The target is an ImmA/IrrE family metallo-endopeptidase from Alicyclobacillus.

Target sequence: MEIEKLITAYYRAYNVRYPHEIQLDLFAERLGITVVRMPRPALCGSKRIVIDCRQPPEKQREQLAHELGHRILHSGRQPDMDPLFRGLQEEQTRLFAMYALVPTFMLAPLVSDTPQYYEHQCAYLASIFCVTYKFMRQRLNLFESTNLVRCQ

Starting minibinder sequence: MSESEFKREVRELFDKMLEENVSPQEALRELLKYINKEPLSDSEREIKKIMKKIYELVKAYYAAKGKEFTDEDEEEFDDKLNDLYIDLAEALD

This is the structural model for those sequences.
């Protein structure tokens, strides 16, 4: 995945190795984007991203990853775009957020090390990466699908 | 009308515009109610100045939309509008 490789290269360049070291505010700052936390729904401006501080930390992280994905991948967003192309943009943004918050190189060892948490593995990993259960479920589904392809 | 009532009404309009719960025509009409009146305070003056910029931007966009509007024009409009929305959010705090 080109998105996954980009994120992995970034984290390695900045020596980000463990889940608690993922700092998307710092990533935004390096792009010249100011993150502002306000008790309002999120907004993405040209040089500022507003994150809703009324939300739990997990949701704030997911929202920031989402807005950064749009900013990085879809600088030319257009309202009149063909619905099919708009749907492809949203999928790429979703993949960006999943790899940025839960990188494969951090996830894979943890999945291998926690087989005894069968029923609760998703909740455990969600707490480690500070994301919602739903977000982690989707990420694990992606992980399983990509591992199936690689099992050849 | 007190400053707190003014701010509450502006927040309500702002939220409706953000969620696209009003038509462009309705948004312009609602904005116009506030921008033509003398401000009661420096805070209200700043807020009304931003609202006027939003009004002019939205008005110009819809006057031009049905003609020759490129994907780049749409992006420029969205960027400018969101920046003004952020300015407004900060001024309402």
């Amino acid at each position: 995945m080109e998105i996954e490789k980009l994120i992995t290269a970034y984290y390695r360049a900045y020596n980000v190795r463990y889940p608690h070291e993922i700092q998307l505010d710092l990533f935004a700052e390096r792009l010249g984007i100011t993150v502002v936390r306000m008790p309002r729904p999120a907004l993405c401006g040209s040089k500022r991203i507003v994150i809703d501080c009324r939300q739990p930390p997990e949701k704030q992280r997911e929202q920031l990853a989402h807005e950064l994905g749009h900013r990085i991948l879809h600088s030319g967003r257009q309202p009149d775009m063909d619905p099919l192309f708009r749907g492809l943009q949203e999928e790429q943004t979703r993949l960006f957020a999943m790899y940025a918050l839960v990188p494969t190189f951090m996830l894979a060892p943890l999945v291998s090390d926690t087989p005894q948490y069968y029923e609760h593995q998703c909740a455990y990993l969600a707490s480690i990466f500070c994301v919602t259960y739903k977000f982690m479920r989707q990420r694990l589904n992606l992980f399983e699908s990509t591992n199936l392809v690689r099992c050849q | 009308m007190s400053e707190s009532e003014f701010k509450r009404e502006v927040r309500e309009l702002f939220d409706k515009m953000l969620e696209e719960n009003v038509s462009p025509q309705e948004a312009l009409r609602e904005l116009l109610k506030y921008i033509n009146k003398e401000p009661l305070s420096d805070s209200e003056r700043e807020i009304k100045k931003i609202m006027k910029k939003i009004y002019e931007l939205v008005k110009a966009y819809y006057a031009a939309k049905g003609k020759e509007f490129t994907d780049e024009d749409e992006e420029e409009f969205d960027d400018k509008l969101n920046d003004l929305y952020i300015d407004l959010a900060e001024a309402l705090d």

All structures and binding changes described here are computational predictions, not experimental observations.

## Design 1: F14M+I86S

F14M+I86S is predicted to be severely damaging. In the starting binder, Phe14 on helix 1 rests against the target's Arg40, while Ile86 on helix 4 fits against the target's Leu43, Arg48 and Val50. The variant has no reliable bound arrangement, so its contacts cannot be read. Small, polar serine probably leaves that largely hydrophobic patch uncovered, although the two replacements are not tested separately. The starting binder remains the best design so far.

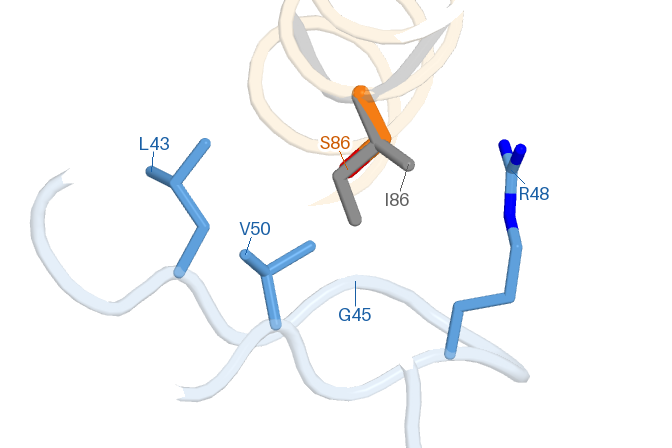
I86S, laid onto the earlier design's pose, with the old side chain in gray, the new one in orange and target Leu43, Gly45, Arg48 and Val50 in blue. Each close-up shows one of several predicted models, with close polar atoms joined by dashes; the text follows the consensus of the predictions, so the two can differ.

## Design 2: F14I+E90H

With F14I+E90H, computed binding goes down. Ile14 does not keep phenylalanine's contact with target Arg40, and the salt bridge from binder Asp15 to that arginine also disappears. On helix 4, His90 still lies against target Met38 but lacks the salt bridge that Glu90 makes with target Arg48. Binder Asn82 gains a contact with target Leu43. Losses on either helix could account for the drop, and neither replacement is kept.

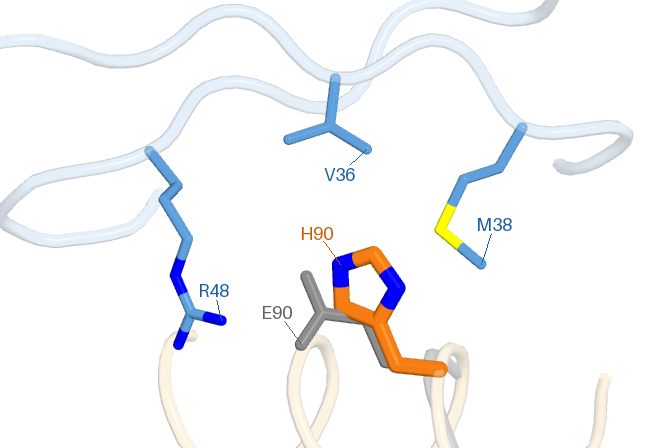
E90H beside target Val36, Met38 and Arg48.

## Design 3: D83N+E90R

The calculation strongly disfavors D83N+E90R and finds no dependable binding pose. In the starting binder, Asp83 on helix 4 hydrogen-bonds to the side chain and backbone of target Ser46, and its own backbone bonds to target Arg48. Asparagine has a similar shape and could in principle do the same. Arg90 is the more suspect change, since it puts a positive charge where glutamate pairs with the positive Arg48. The pair is dropped.

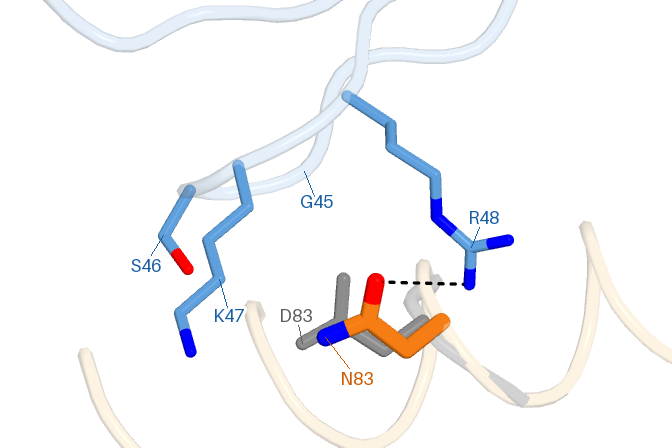
D83N with target Gly45, Ser46, Lys47 and Arg48.

## Design 4: L18F+E75L

L18F+E75L is predicted to be tolerated, with little change in binding. Leu18 on helix 1 touches target Leu43, and the larger phenylalanine reaches target Pro41 as well. Binder position 75, on helix 4, only grazes the target with either side chain. Elsewhere, binder Asp79 forms a salt bridge with target Arg71 and binder Asp93 meets target Met38. The added contacts bring no clear predicted gain, so the starting binder stays.

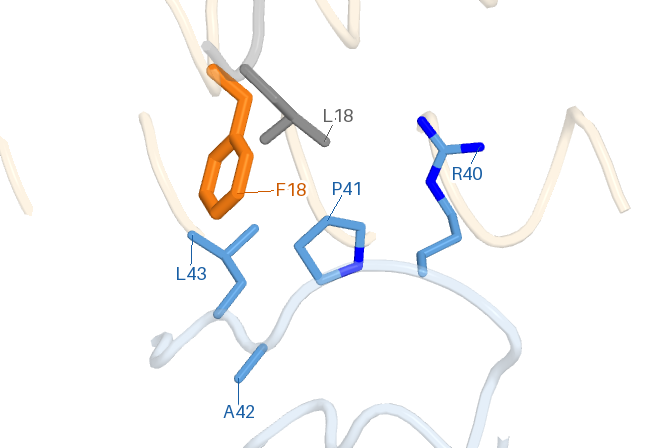
L18F near target Arg40, Pro41, Ala42 and Leu43.

## Design 5: A89V

A89V alone lowers computed binding. Ala89, near the end of helix 4, sits against target Met38. Valine keeps that contact and extends to target Arg40, but the binder's neighboring Glu90 loses its own contact with Met38. The branched side chain may be too bulky here, and valine is also less suited to a helix than alanine. Ala89 is retained.

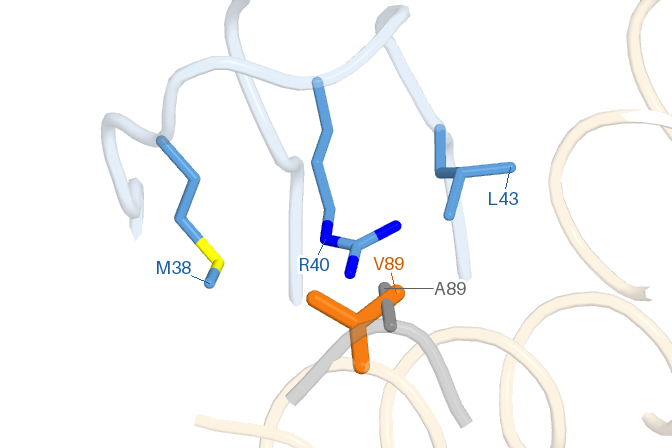
A89V next to target Met38, Arg40 and Leu43.

## Design 6: E74K

Computed binding is essentially unchanged by E74K. Glu74 on helix 4 lies near the target's Asp80, a pairing of negative charges that looks unfavorable. Lysine removes the pairing but makes no lasting contact of its own. The repulsion probably costs little at this edge of the interface, where water can screen it. The replacement is not carried forward.

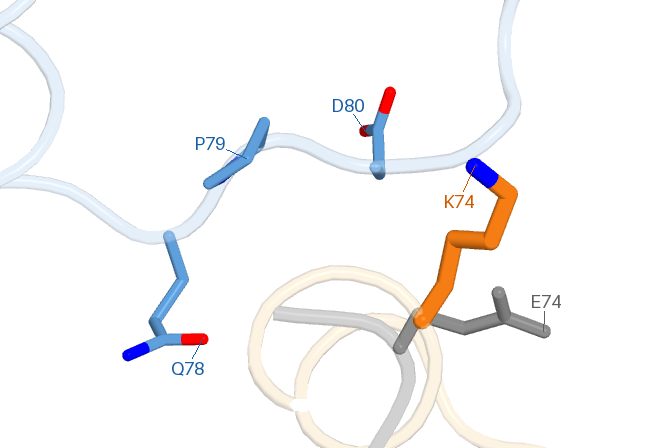
E74K near target Gln78, Pro79 and Asp80.

## Design 7: F14I+D93E

F14I+D93E comes out neutral in the calculation. Ile14 only brushes target Arg40, where phenylalanine sits firmly against it. At the binder's C-terminus, Asp93 skims target Met38, and the longer glutamate skims Met38 and Pro39. Because F14I is tolerated here, His90 becomes the likelier cause of the drop in design 2, though the different partner replacements leave some doubt. The starting binder is still the best design so far.

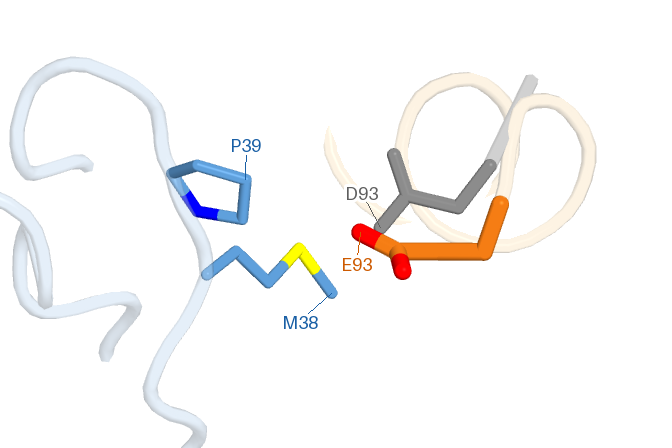
D93E alongside target Met38 and Pro39.

## Design 8: F14L+E75D

The pair F14L+E75D is also predicted to be tolerated. Leu14 preserves the contact with target Arg40, suggesting that an aromatic ring is not required there. The shorter Asp75 gives up glutamate's faint contacts with target Ser75 and Arg77, while binder Asn82 picks up target Leu43. With no predicted advantage, neither replacement is adopted.

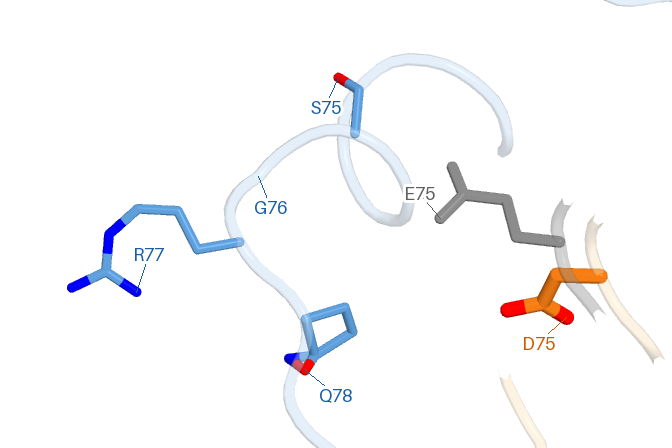
E75D with target Ser75, Gly76, Arg77 and Gln78.

## Design 9: D15E+D83P

Computed binding falls sharply with D15E+D83P, and no trustworthy pose emerges. Glu15 retains the charge that Asp15 uses to pair with target Arg40, so it is the milder change chemically. Proline at binder position 83 cannot reproduce aspartate's side-chain hydrogen bonds to target Ser46, and it tends to kink a helix. It is the likelier culprit, though it is not tested alone. Both replacements are discarded.

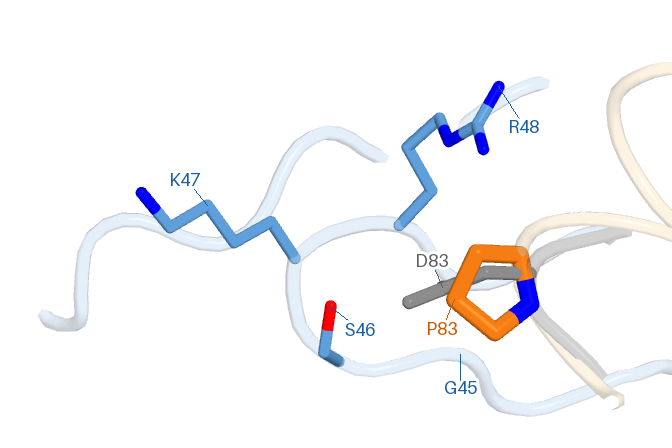
D83P, laid onto the earlier design's pose, beside target Gly45, Ser46, Lys47 and Arg48.

## Design 10: D83N+E90Y

D83N+E90Y is predicted to be advantageous. Asn83 preserves the hydrogen bonds to target Ser46 and Arg48. Tyr90 gives up the salt bridge to Arg48 but stays against target Met38, and binder Ala89 moves its contact from Met38 to target Arg40.

This design differs from design 3 only at position 90, so tyrosine clearly fares better there than arginine. Its broad ring may cover the hydrophobic surface around Met38 well enough to offset the lost charge pair, as the smaller histidine perhaps cannot. Both replacements are carried forward in what is now the best design so far.

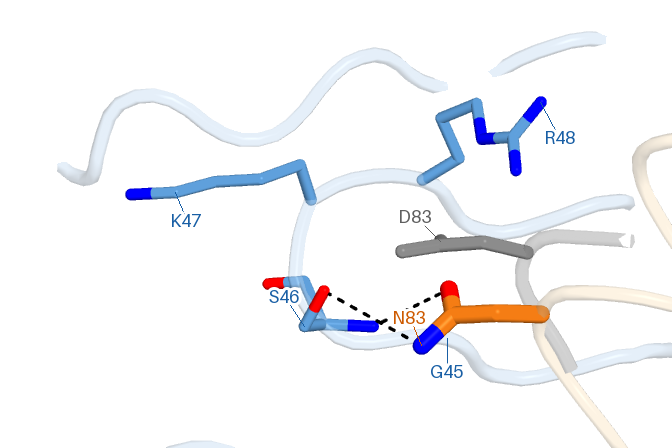
D83N among target Gly45, Ser46, Lys47 and Arg48.

## Design 11: E74A+A89D

Adding E74A+A89D to design 10 is disfavored by the calculation. Binder position 74 has no stable contact before or after. Asp89 leaves alanine's place against target Arg40 and instead touches target Gly45 and hydrogen-bonds to the backbone of Ser46, with the binder in a different pose. A charged side chain may fit poorly at the original site, so the new bond likely reflects displacement of the binder. Design 10 stays.

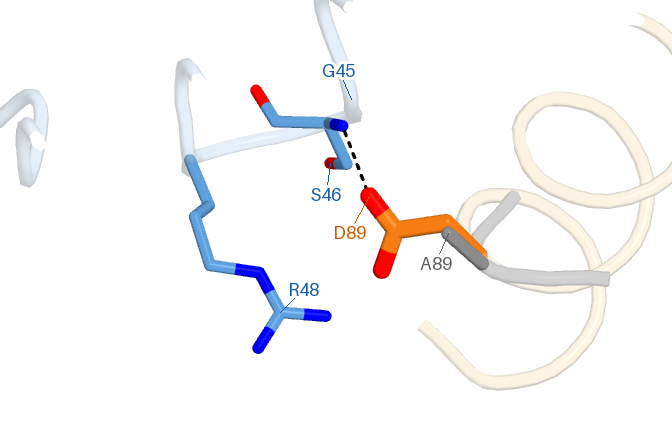
A89D with target Gly45, Ser46 and Arg48, the old binder laid onto the new pose.

## Design 12: D71I+E75Y

A large loss of computed binding follows D71I+E75Y. In design 10, Asp71 on helix 4 hydrogen-bonds to the backbone of target Met81, which isoleucine's side chain cannot do. Tyr75 gains a hydrogen bond to target Gln89, where glutamate has no regular partner.

The effects reach helix 1: binder Glu19 loses its contact with target Pro41 and its salt bridge to target Arg54, while binder Phe14 regains target Arg40. Binder Ala89 switches from Arg40 to Met38. The new contacts apparently do not make up for the lost ones, and neither replacement is kept.

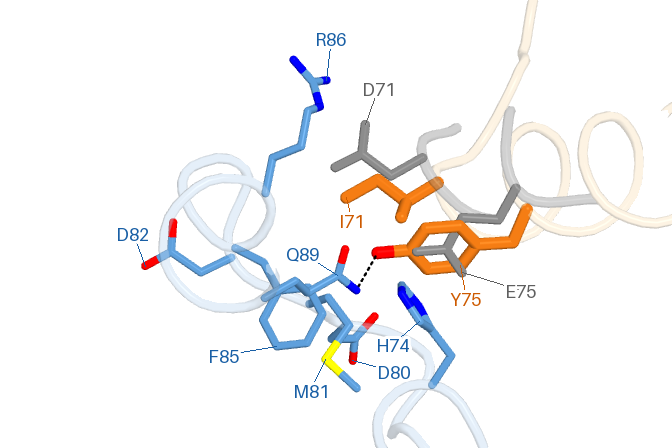
D71I+E75Y with target His74, Asp80, Met81, Asp82, Phe85, Arg86 and Gln89.

## Design 13: L18M+D87L

L18M+D87L is predicted to be highly damaging, leaving no credible bound structure. In design 10, Leu18 covers target Pro41 and Leu43, and Asp87 on helix 4 forms a salt bridge with target Arg48. Methionine remains hydrophobic, and phenylalanine was tolerated at position 18, so suspicion falls on Leu87. With Glu90 already gone, it removes the remaining acidic partner of Arg48. Design 10 remains the best design so far.

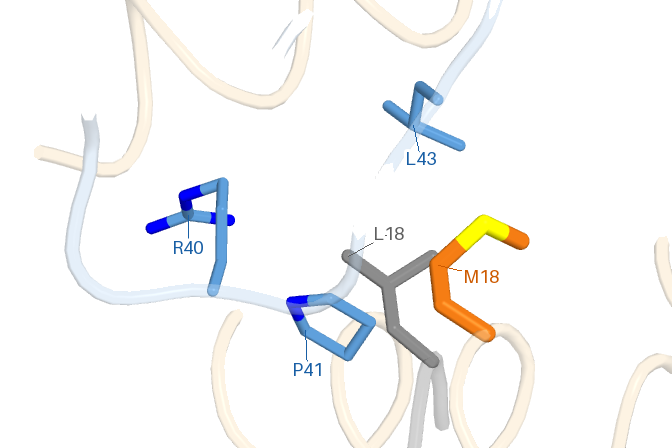
L18M beside target Arg40, Pro41 and Leu43.

## Design 14: D93Q

Computed binding goes up with D93Q. The terminal Asp93 has no persistent target contact in design 10, whereas glutamine lies against target Met38. Binder Ala89 also recovers its contact with that methionine. A longer, uncharged side chain plausibly suits this hydrophobic surface better, and the neutral result with glutamate in design 7 hints that length alone is not enough. D93Q is kept, giving a new best design so far.

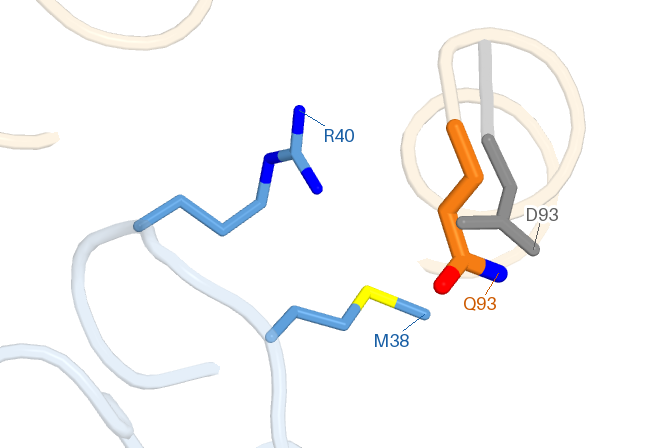
D93Q near target Met38 and Arg40.

## Design 15: D79Y+I86L

D79Y+I86L is heavily disfavored by the calculation. Asp79 on helix 4 lightly touches target Gly45 and Ser46, and tyrosine finds no firm contact. Leu86 keeps target Leu43 and Val50 but loses isoleucine's contact with Arg48. The binder shifts, Asn83 loses its hydrogen bonds to target Ser46 and Arg48, and Asp87 loses its salt bridge to Arg48. Either tyrosine's bulk or leucine's different branching could unseat this polar network. Design 14 is retained.

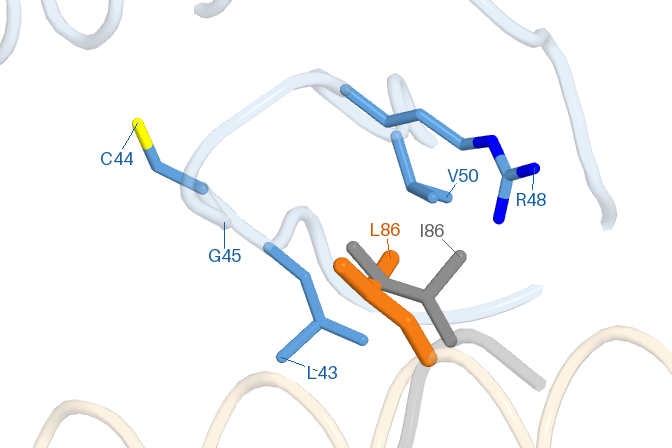
I86L with target Leu43, Cys44, Gly45, Arg48 and Val50.

## Design 16: E74R+D78E

With E74R+D78E, computed binding drops steeply. Neither binder position has a consistent contact in design 14. Arg74 now forms a salt bridge with target Asp80 and Glu78 grazes target Pro79, but binder Asp71 ends up near the like-charged Asp80.

On helix 1, Asp15 loses its salt bridge to target Arg40 and Leu18 loses target Pro41, although an unfavorable approach of binder Arg11 to Arg40 also goes. A bond gained at the edge may come at the expense of helix 1's fit. The pair is dropped.

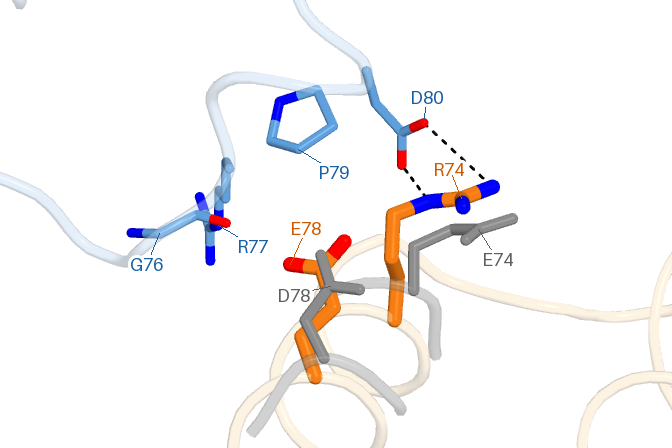
E74R+D78E near target Gly76, Arg77, Pro79 and Asp80.

## Design 17: L28M+N83D

L28M+N83D is favored by the calculation. Position 28, on the binder's helix 2, makes no sustained target contact as leucine or methionine. In design 14, Asn83 bonds to target Ser46 and Arg48 but no longer to the Ser46 backbone, and returning to aspartate restores that bond. A carboxylate is a strong hydrogen-bond acceptor and may also suit the nearby target Lys47 and Arg48. An indirect contribution from Met28 cannot be excluded, and both replacements are kept.

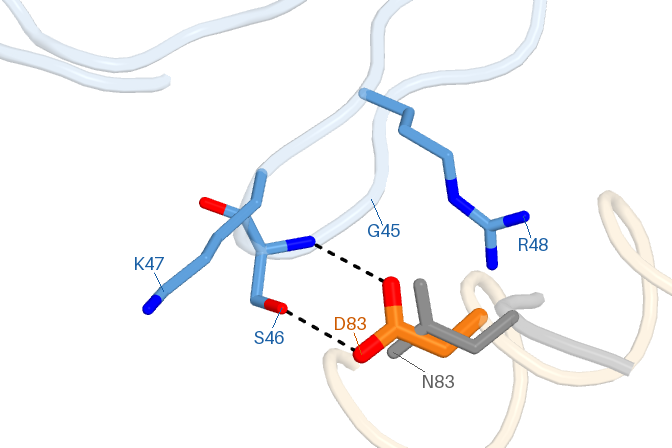
N83D with target Gly45, Ser46, Lys47 and Arg48.

## What the predictions favor

Design 17 is the best overall. It differs from the start by L28M+E90Y+D93Q, with much stronger predicted binding and a confidently modelled interface.

Final sequence: MSESEFKREVRELFDKMLEENVSPQEAMRELLKYINKEPLSDSEREIKKIMKKIYELVKAYYAAKGKEFTDEDEEEFDDKLNDLYIDLAYALQ

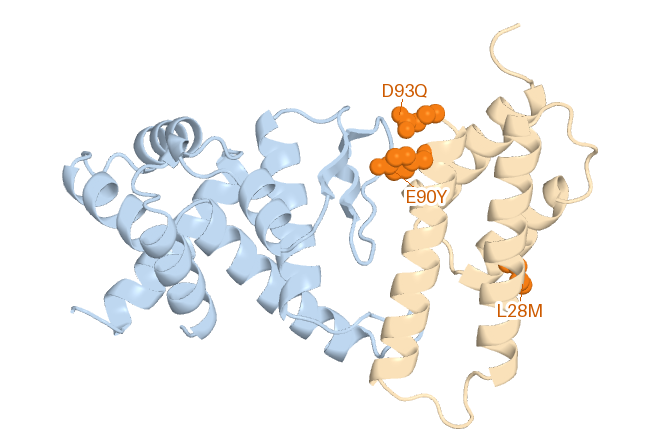
The final complex, with the target in pale blue, the binder in pale orange and side chains that differ from the start as orange spheres.

The predictions favor an interface carried by the binder's helix 4. Its polar part uses Asn82 to bond to the backbone of target Cys44, Asp83 to bond to target Ser46 and Arg48, and acidic Asp87 to pair with Arg48. Asparagine can serve at position 83, but aspartate appears preferable.

Beside these, the calculation favors hydrophobic Ile86 against target Leu43, Arg48 and Val50, small Ala89 against Met38 and Arg40, and aromatic Tyr90 over Val36 and Met38. Uncharged glutamine is favored over aspartate at position 93, although its Met38 contact does not persist in the final model. Helix 1 supports the fit with acidic Asp15 at target Arg40 and hydrophobic Leu18 at Pro41 and Leu43, while position 14 accepts several hydrophobic residues.

The predictions argue against valine at binder position 89 and arginine at 90. With less certainty, because the replacements come in pairs, they also disfavor proline at 83, serine or leucine at 86, losing the acid at 87, aspartate at 89 and histidine at 90. Replacements across positions 71 to 79 bring no computed gain, even when they add a bond, and the most damaging of those designs lose established contacts elsewhere.